# Variants of a minibinder against a bacterial DUF1810 domain-containing protein

Target sequence: MSLRRFIEAQEGVYPIALTELRSGRKTRHWIWFVFPQLLGLGRSEMSRRYALTGPAEARAYLADPLLGARLHESTRAMLSHRGVPAAEILGRPDDRKFHACVTLFRHVSAPESEDDFLFSDALDTFFDGRDHPATVARL

Starting binder sequence: MSEEERERRYEERVAEARRAAREALRRGLPLEEAKEIFRQIMAGLHDDDDIEDSLSEFLHDLK

Backbone model:
């Protein structure tokens, strides 16, 4: 499936998601296509539809001028709540989906790039600098 | 049990949970009660993360 699926899913929804992230409280259901994870981690139809098939698709997602910018922006919105557990912002299991997402995108980021620093910061801030194990196992 | 059989049972339980939660909402029950009905139908066969993810998908589809 093409990256267009993410662009279409986010249309009209992403501004709402960003507002909720900036407020520190997710209330609507958008995690699958705002913080995507690798294929094989979730069982639901949405989890499968918006899963990334591997590192190559994750790199393409990050390189896309709209999707990459939005991933940066949404991750920075999470980081505006340092000291708040990700589970309080996103709820369960969406905190774990965020963990999987930032783990994946750090692994595909060029070392010492702006992206590497951003996703490493998210891992440090919310997850004690630890990678999401199931994501690493699939890389 | 095979992975194929496990997936089939998951999908069947999700379909049952969705039907029951939709019926609860149609009868005017509060959203939180419909969510709990969904959770109870899914319970016992699936871990909590899969249940909550499927519930979130159901709620996403309601709009």
């Amino acid at each position: 499936m093409s990256l267009r699926r993410f662009i279409e899913a986010q249309e009209g929804v992403y501004p709402i998601a960003l507002t909720e992230l900036r407020s520190g409280r997710k209330t609507r259901h958008w995690i699958w296509f705002v913080f995507p994870q690798l294929l094989g981690l979730g069982r639901s139809e949405m989890s499968r539809r918006y899963a990334l098939t591997g590192p190559a698709e994750a790199r393409a997602y990050l390189a896309d001028p709209l999707l990459g910018a939005r991933l940066h922006e949404s991750t920075r919105a999470m980081l505006s709540h340092r000291g708040v557990p990700a589970a309080e912002i996103l709820g369960r299991p969406d905190d774990r989906k965020f963990h999987a997402c930032v783990t994946l995108f750090r692994h595909v980021s060029a070392p010492e790039s702006e992206d590497d620093f951003l996703f490493s910061d998210a891992l440090d801030t919310f997850f004690d600098g630890r990678d999401h194990p199931a994501t690493v196992a699939r890389l | 049990m095979s992975e194929e059989e496990r997936e089939r049972r998951y999908e069947e339980r999700v379909a049952e949970a969705r039907r029951a939660a939709r019926e609860a909402l149609r009868r005017g029950l509060p959203l939180e009660e419909a969510k709990e009905i969904f959770r109870q139908i899914m319970a016992g066969l699936h871990d909590d993360d899969d249940i909550e993810d499927s519930l979130s998908e159901f709620l996403h589809d309601l709009k």

All structures and binding outcomes below were computed, not measured.

## E12→R, S56→D and H60→F

In the starting binder, E12 had no stable contact, while S56 and H60 on helix 3 lay against target H29 and W32, with H60 also reaching M46. The prediction for E12→R, S56→D and H60→F was little change in binding, so the starting design remained the incumbent. R12 stayed free, F60 added target F33, and D56 hydrogen-bonded to target H29 but approached target D94. Repulsion between these acids may have offset the new contacts.

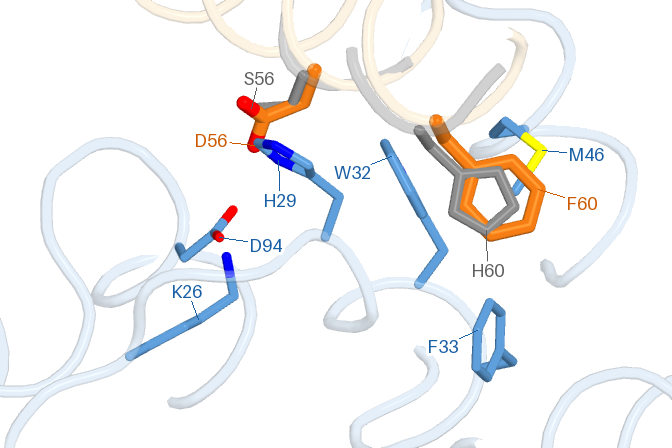
Binder edits H60→F and S56→D, with old side chains gray, new ones orange, and target residues including H29, W32, F33 and D94 blue. Here and below, any dashes link polar atoms that lie close in one sampled model; the discussion ignores those that don't recur across predictions.

## D49→F and E57→A

On helix 3, binder D49 touched target P93 and formed a salt bridge with R96. Binder E57 contacted target W32, E45 and M46, hydrogen-bonding to the backbone of the latter two. In silico, D49→F with E57→A raised affinity, and the variant became the incumbent. F49 rested against target P93, R96 and K97, A57 retained only M46, and binder Y10 and D53 gained bonds to the target S44 backbone. These gains may have outweighed the lost polar contacts, though neither edit was isolated.

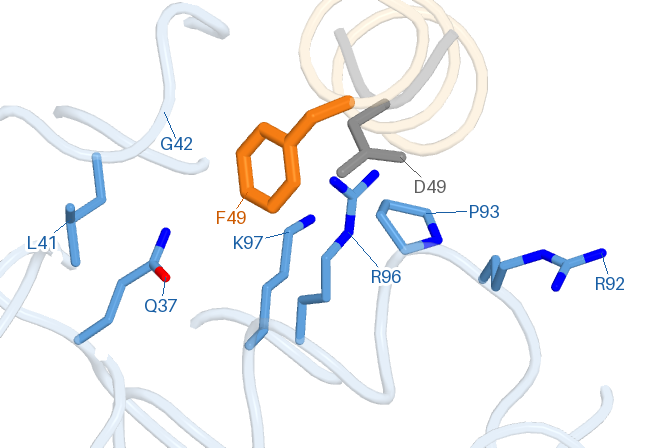
Binder D49→F beside target P93, R96 and K97.

## F49→E and A57→Y

F49→E replaced the binder ring lying on target P93, R96 and K97, and A57→Y enlarged the residue touching target M46. The variant's predicted grip was far looser than the incumbent's. No reliable bound structure emerged, so the cause was uncertain, although tyrosine may have been too bulky so near the target backbone.

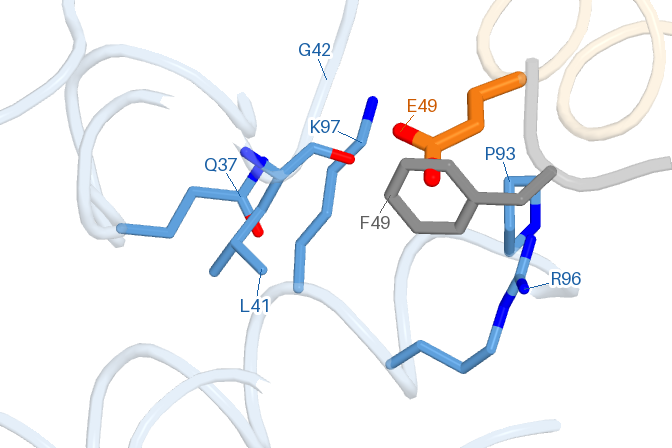
Binder F49→E with target P93, R96 and K97.

## E7→Q, D53→E and L59→K

Binder E7 on helix 1 paired with target R43 and R48, and binder L59 on helix 3 touched target H29. Binder D53 hydrogen-bonded to target W32, S44 and S47 and paired with K97. Together, E7→Q, D53→E and L59→K pushed predicted binding sharply downward. The binder could not be placed with confidence. Lengthening D53 plausibly disturbed a closely fitted polar network, but the lost charge at 7 or the lysine at 59 could also have been responsible.

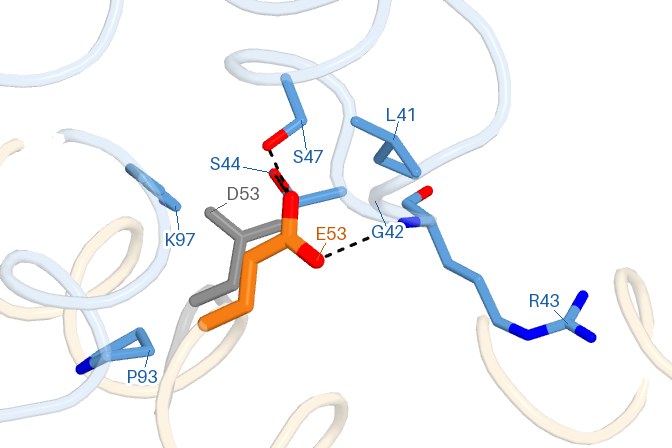
Binder D53→E among target R43, S44, S47 and K97.

## E3→R and S56→T

Binder E3 on helix 1 only grazed target R43, and binder S56 sat against target W32. The computed verdict on E3→R with S56→T was reduced binding. R3 found no lasting partner, T56 kept the tryptophan contact, and binder Y10 lost its bond to the target S44 backbone. A positive charge near the target arginine, or a branched side chain less suited to a helix, may have contributed.

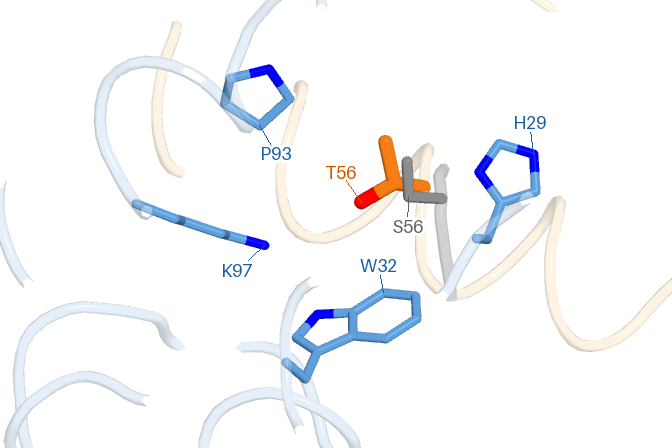
Binder S56→T near target H29 and W32.

## D48→L and F49→M

D48→L changed a binder helix 3 residue without stable contacts, and F49→M removed the ring covering target P93, R96 and K97. In the model, these edits greatly lowered affinity. L48 remained unengaged, M49 reached target R92 in place of K97, and binder Y10 again lost its backbone bond. These modest shifts did not readily explain so large a loss.

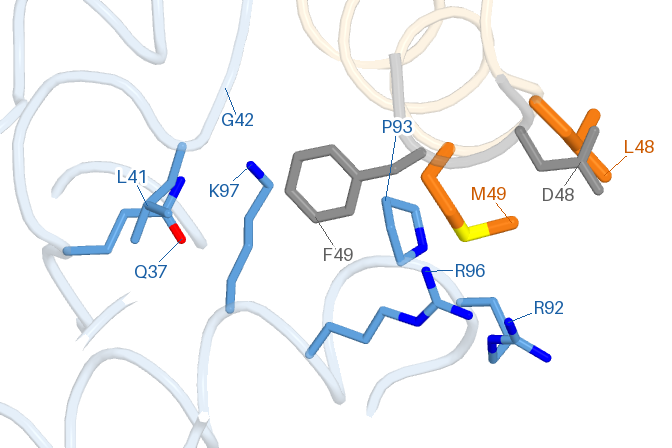
Binder F49→M and D48→L, with target R92, P93, R96 and K97.

## F49→D, A57→E and K63→E

F49→D and A57→E restored the binder's starting residues where it touched target P93, R96, K97 and M46. K63→E reversed the charge of its C-terminal loop residue, which had no steady partner. The modeled grip was tighter, and this variant became the incumbent.

D49 regained its salt bridge and E57 its backbone bonds. E63 settled against target R28 and H29, hydrogen-bonding to both the backbone and side chain of H29. Only K63→E now separated the binder from the start, so the predicted gain over that design belonged to this edit. A carboxylate probably suited this basic target loop because it could accept hydrogen bonds where lysine would be repelled.

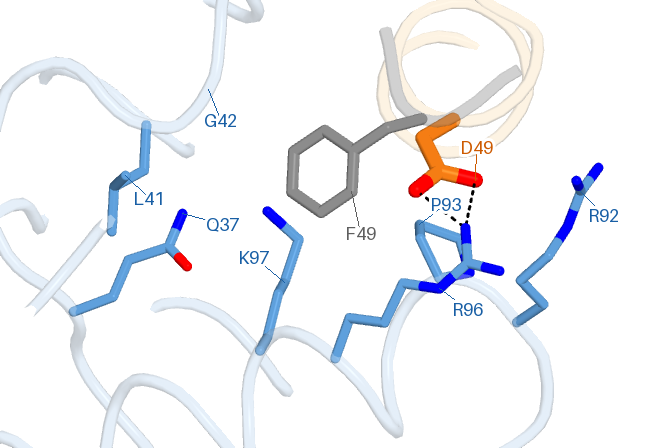
Binder F49→D beside target P93, R96 and K97.

## D49→H, S56→V and E63→Q

Binder D49 paired with target R96, binder S56 touched target H29 and W32, and binder E63 held target R28 and H29. D49→H, S56→V and E63→Q drove computed binding far below the incumbent's. No dependable complex was obtained. Removing acids at both ends of the binding helix may have loosened it from the basic surface, while valine's part was unresolved.

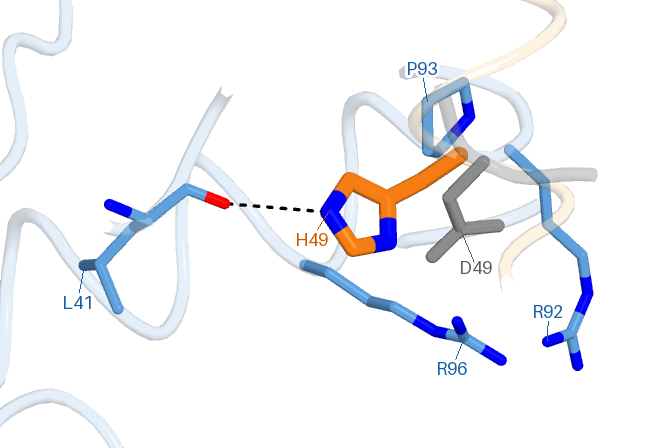
Binder D49→H with target R92, P93 and R96.

## D49→L, E57→N and E63→R

D49→L, E57→N and E63→R replaced binder acids that engaged target R96, the E45–M46 backbone and the R28–H29 loop, respectively. The prediction was a large reduction in binding. L49 kept its packing without the salt bridge, N57 bonded to target S44 and the M46 backbone but left E45, and R63 disengaged. Arginine thus behaved like the original lysine, consistent with repulsion by target R28, although the loss could not be assigned to one edit.

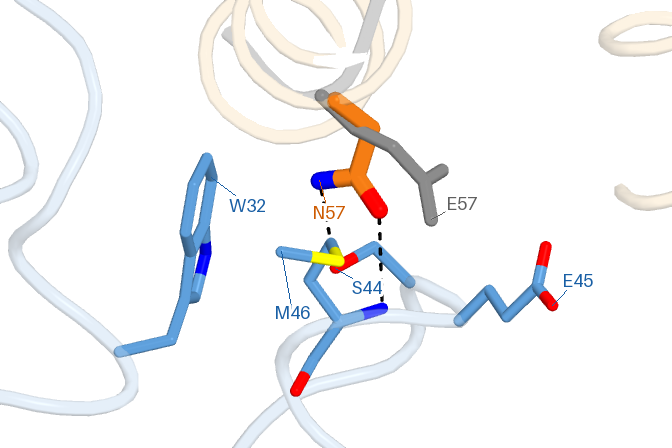
Binder E57→N near target S44, E45 and M46.

## E57→D and D61→E

Binder E57 lay against target E45 and M46 and bonded to their backbone, whereas binder D61, a helical turn away, had no stable contact. In silico, E57→D with D61→E increased affinity, and both edits entered the incumbent. D57 preserved the backbone bonds and added a hydrogen bond to target S44, while E61 stayed free. The shorter acid probably fitted the start of this target helix better, though glutamate's greater helix propensity at 61 may also have helped.

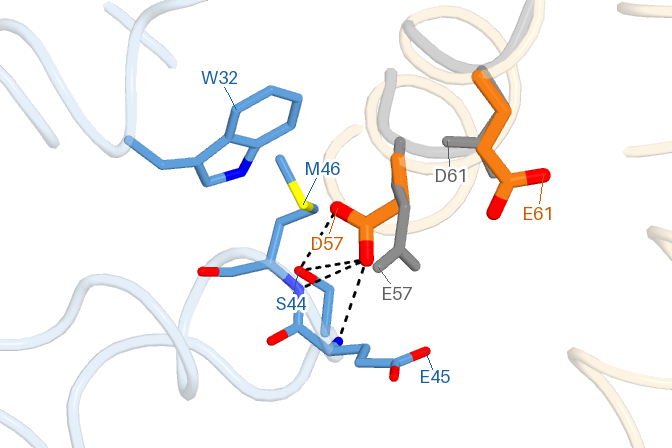
Binder E57→D and D61→E, with target W32, S44, E45 and M46.

## Y10→F and S56→D

Binder Y10 on helix 1 leaned on target R43, and binder S56 on target H29 and W32. With Y10→F and S56→D, the expected grip was looser than the incumbent's. Both positions retained their packing, but D56 again came near target D94, this time without a hydrogen bond to H29. Uncompensated repulsion was a plausible cause, as was loss of the tyrosine hydroxyl.

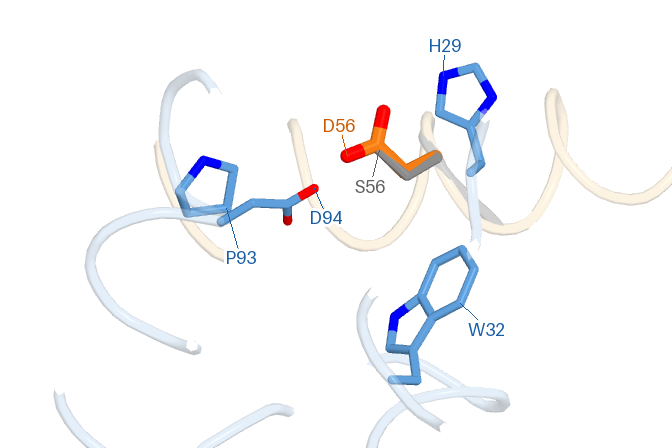
Binder S56→D near target H29, W32 and D94.

## H46→E, S54→L and H60→Y

Binder loop residue H46 brushed target R43, and binder S54 on helix 3 brushed target S44. Binder H60 bonded to the target H29 backbone while nestling against W32, F33 and M46. H46→E, S54→L and H60→Y sent predicted binding steeply downward.

E46 paired with target R43, but binder D50 lost its own salt bridge to that arginine. L54 pressed against target S44, Y60 kept its packing without the backbone bond, and binder D53 lost its bond to target W32. The new contacts appeared to displace more useful ones.

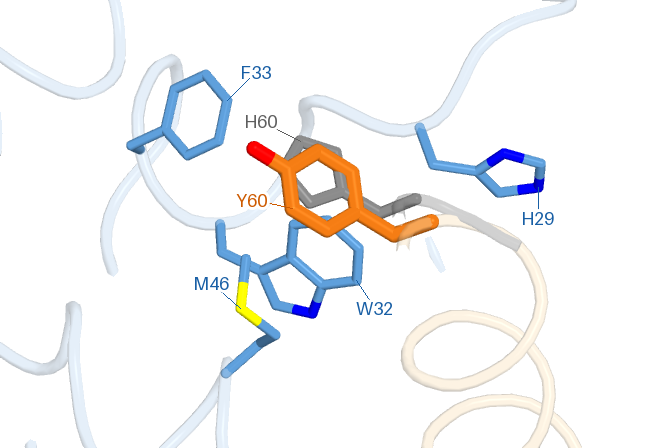
Binder H60→Y among target H29, W32, F33 and M46.

## E11→Q and H60→S

Binder E11 on helix 1 made marginal contact with target R48, while binder H60 occupied the site formed by target H29, W32, F33 and M46. E11→Q with H60→S was predicted to weaken binding. Q11 bonded to the target R43 backbone, but S60 lost target F33, M46 and the H29 backbone bond. Binder D57 also lost its bond to target S44. Serine was probably too small to fill the histidine's place.

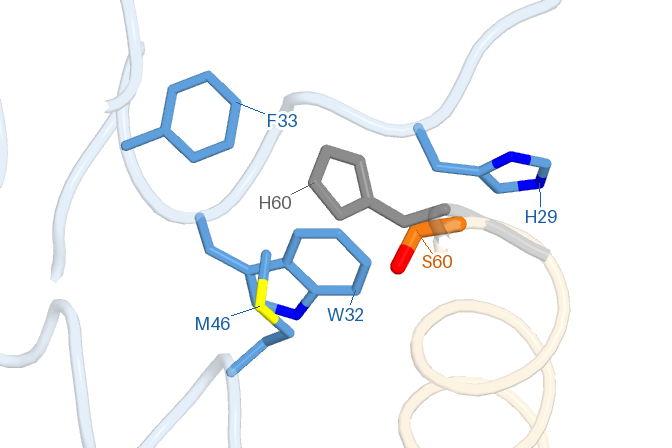
Binder H60→S with target H29, W32, F33 and M46.

## Y10→F and E63→Q

Y10→F removed the hydroxyl from the binder ring on target R43, and E63→Q neutralized the acid holding target R28 and H29. Computed affinity fell greatly. F10 still lay on the arginine, whereas Q63 lost the hydrogen bonds and scarcely reached the loop. Since glutamine matches glutamate in size, this suggested that charge mattered at 63, although a cost from Y10→F was not excluded.

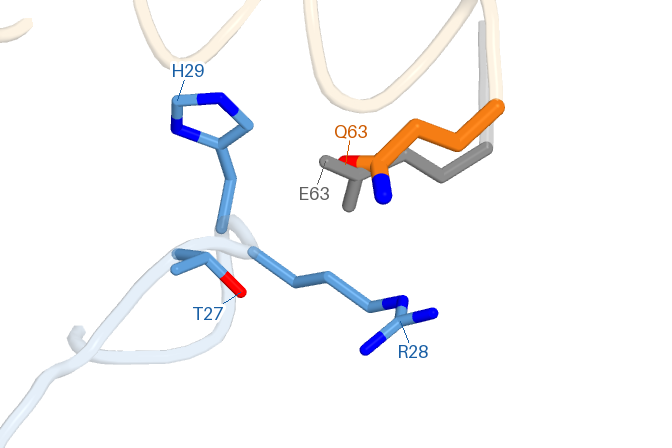
Binder E63→Q beside target T27, R28 and H29.

## R6→V, H60→N and E63→D

Binder R6 on helix 1 skimmed target R43, and binder H60 and E63 both hydrogen-bonded to target H29. After R6→V, H60→N and E63→D, the predicted grip was much looser. The model gave no trustworthy placement from which to read contacts. The smaller residues at 60 and 63 may have fallen short of the target loop, or valine may have destabilized helix 1.

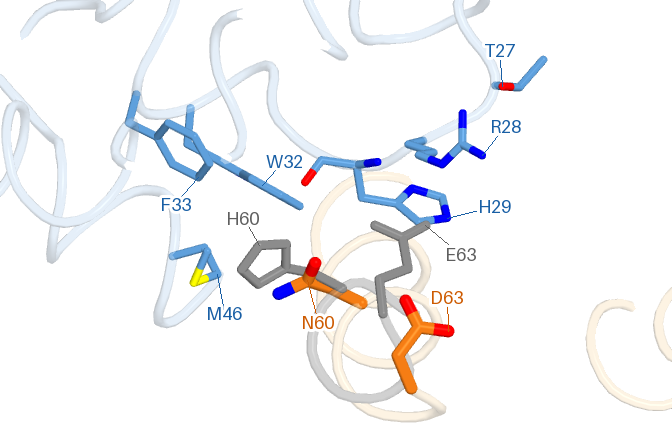
Binder H60→N and E63→D, with target R28, H29, W32 and F33.

## H60→F and E63→N

H60→F and E63→N replaced the same binder pair, which together spanned target R28, H29, W32, F33 and M46. The edits moved modeled binding downward. F60 filled the histidine's site without its backbone bond, and N63 made no persistent contact. Because H60→F had appeared earlier in a neutral variant, losing the terminal glutamate seemed the likelier cause.

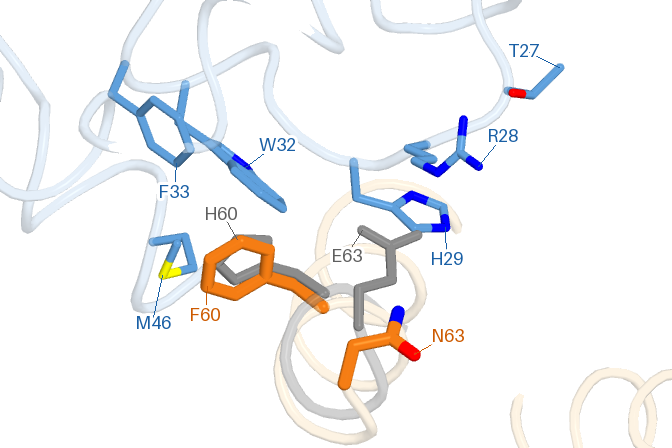
Binder H60→F and E63→N, with target R28, H29, W32, F33 and M46.

## E11→Y and D48→Q

Binder E11 lightly touched target R48, and binder D48 had no stable partner. The prediction for E11→Y with D48→Q was essentially unchanged binding, so the incumbent was retained. Q48 stayed free, while Y11 lay along target R48 and hydrogen-bonded to it and to the R43 backbone. These contacts may merely have compensated for removing negative charge from a binder facing a basic surface.

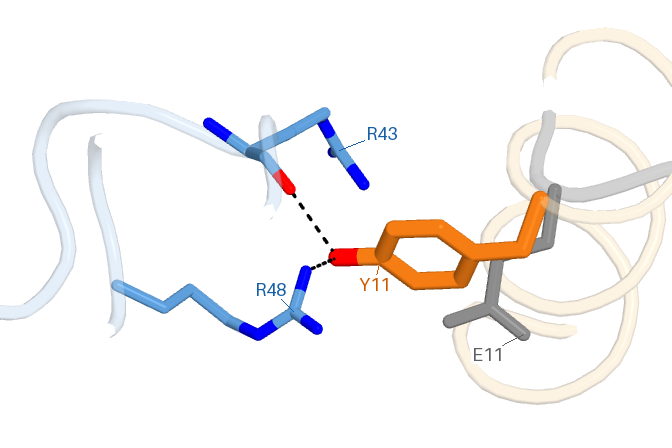
Binder E11→Y beside target R43 and R48.

## E57→D, D61→E and K63→E combined

The best design differed from the start by E57→D, D61→E and K63→E. It was predicted to bind far better, and its interface was modeled with confidence.

Final binder sequence: MSEEERERRYEERVAEARRAAREALRRGLPLEEAKEIFRQIMAGLHDDDDIEDSLSDFLHELE

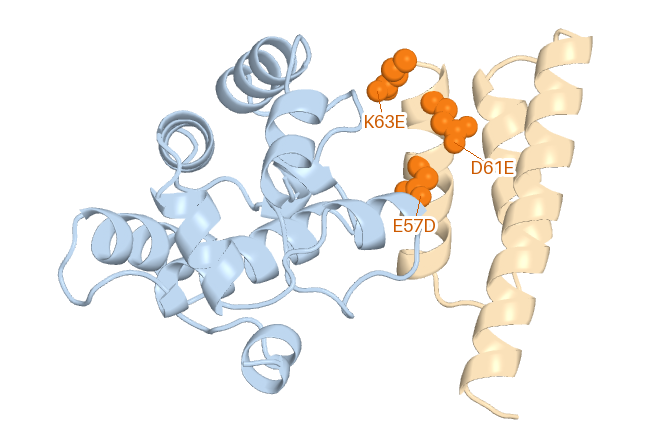
The final complex, with the target pale blue, the binder pale orange, and side chains that differ from the start as orange spheres.

The predictions favored an acidic face along binder helix 3, with each acid matched in length to its site. Aspartate suited position 53, engaging target W32, S44, S47 and K97, and position 57, engaging target S44 and the E45–M46 backbone. Glutamate at 63, reaching target R28 and H29, had the clearest support. Binder D49 and D50 paired with target R96 and R43, although phenylalanine at 49 also served when accompanied by alanine at 57.

Around target H29 and W32, the favored binder kept a small serine at 56, leucine at 59, and histidine at 60, which combined ring packing with a backbone hydrogen bond. On helix 1, E7 paired with target R43 and R48, and Y10 lay against R43. Although the edits were assessed in combination, the predictions argued against neutral or positive residues at 63, a longer acid at 53, a bulky ring at 57, small residues at 60, branched or acidic residues at 56, and added contacts that displaced the existing polar network.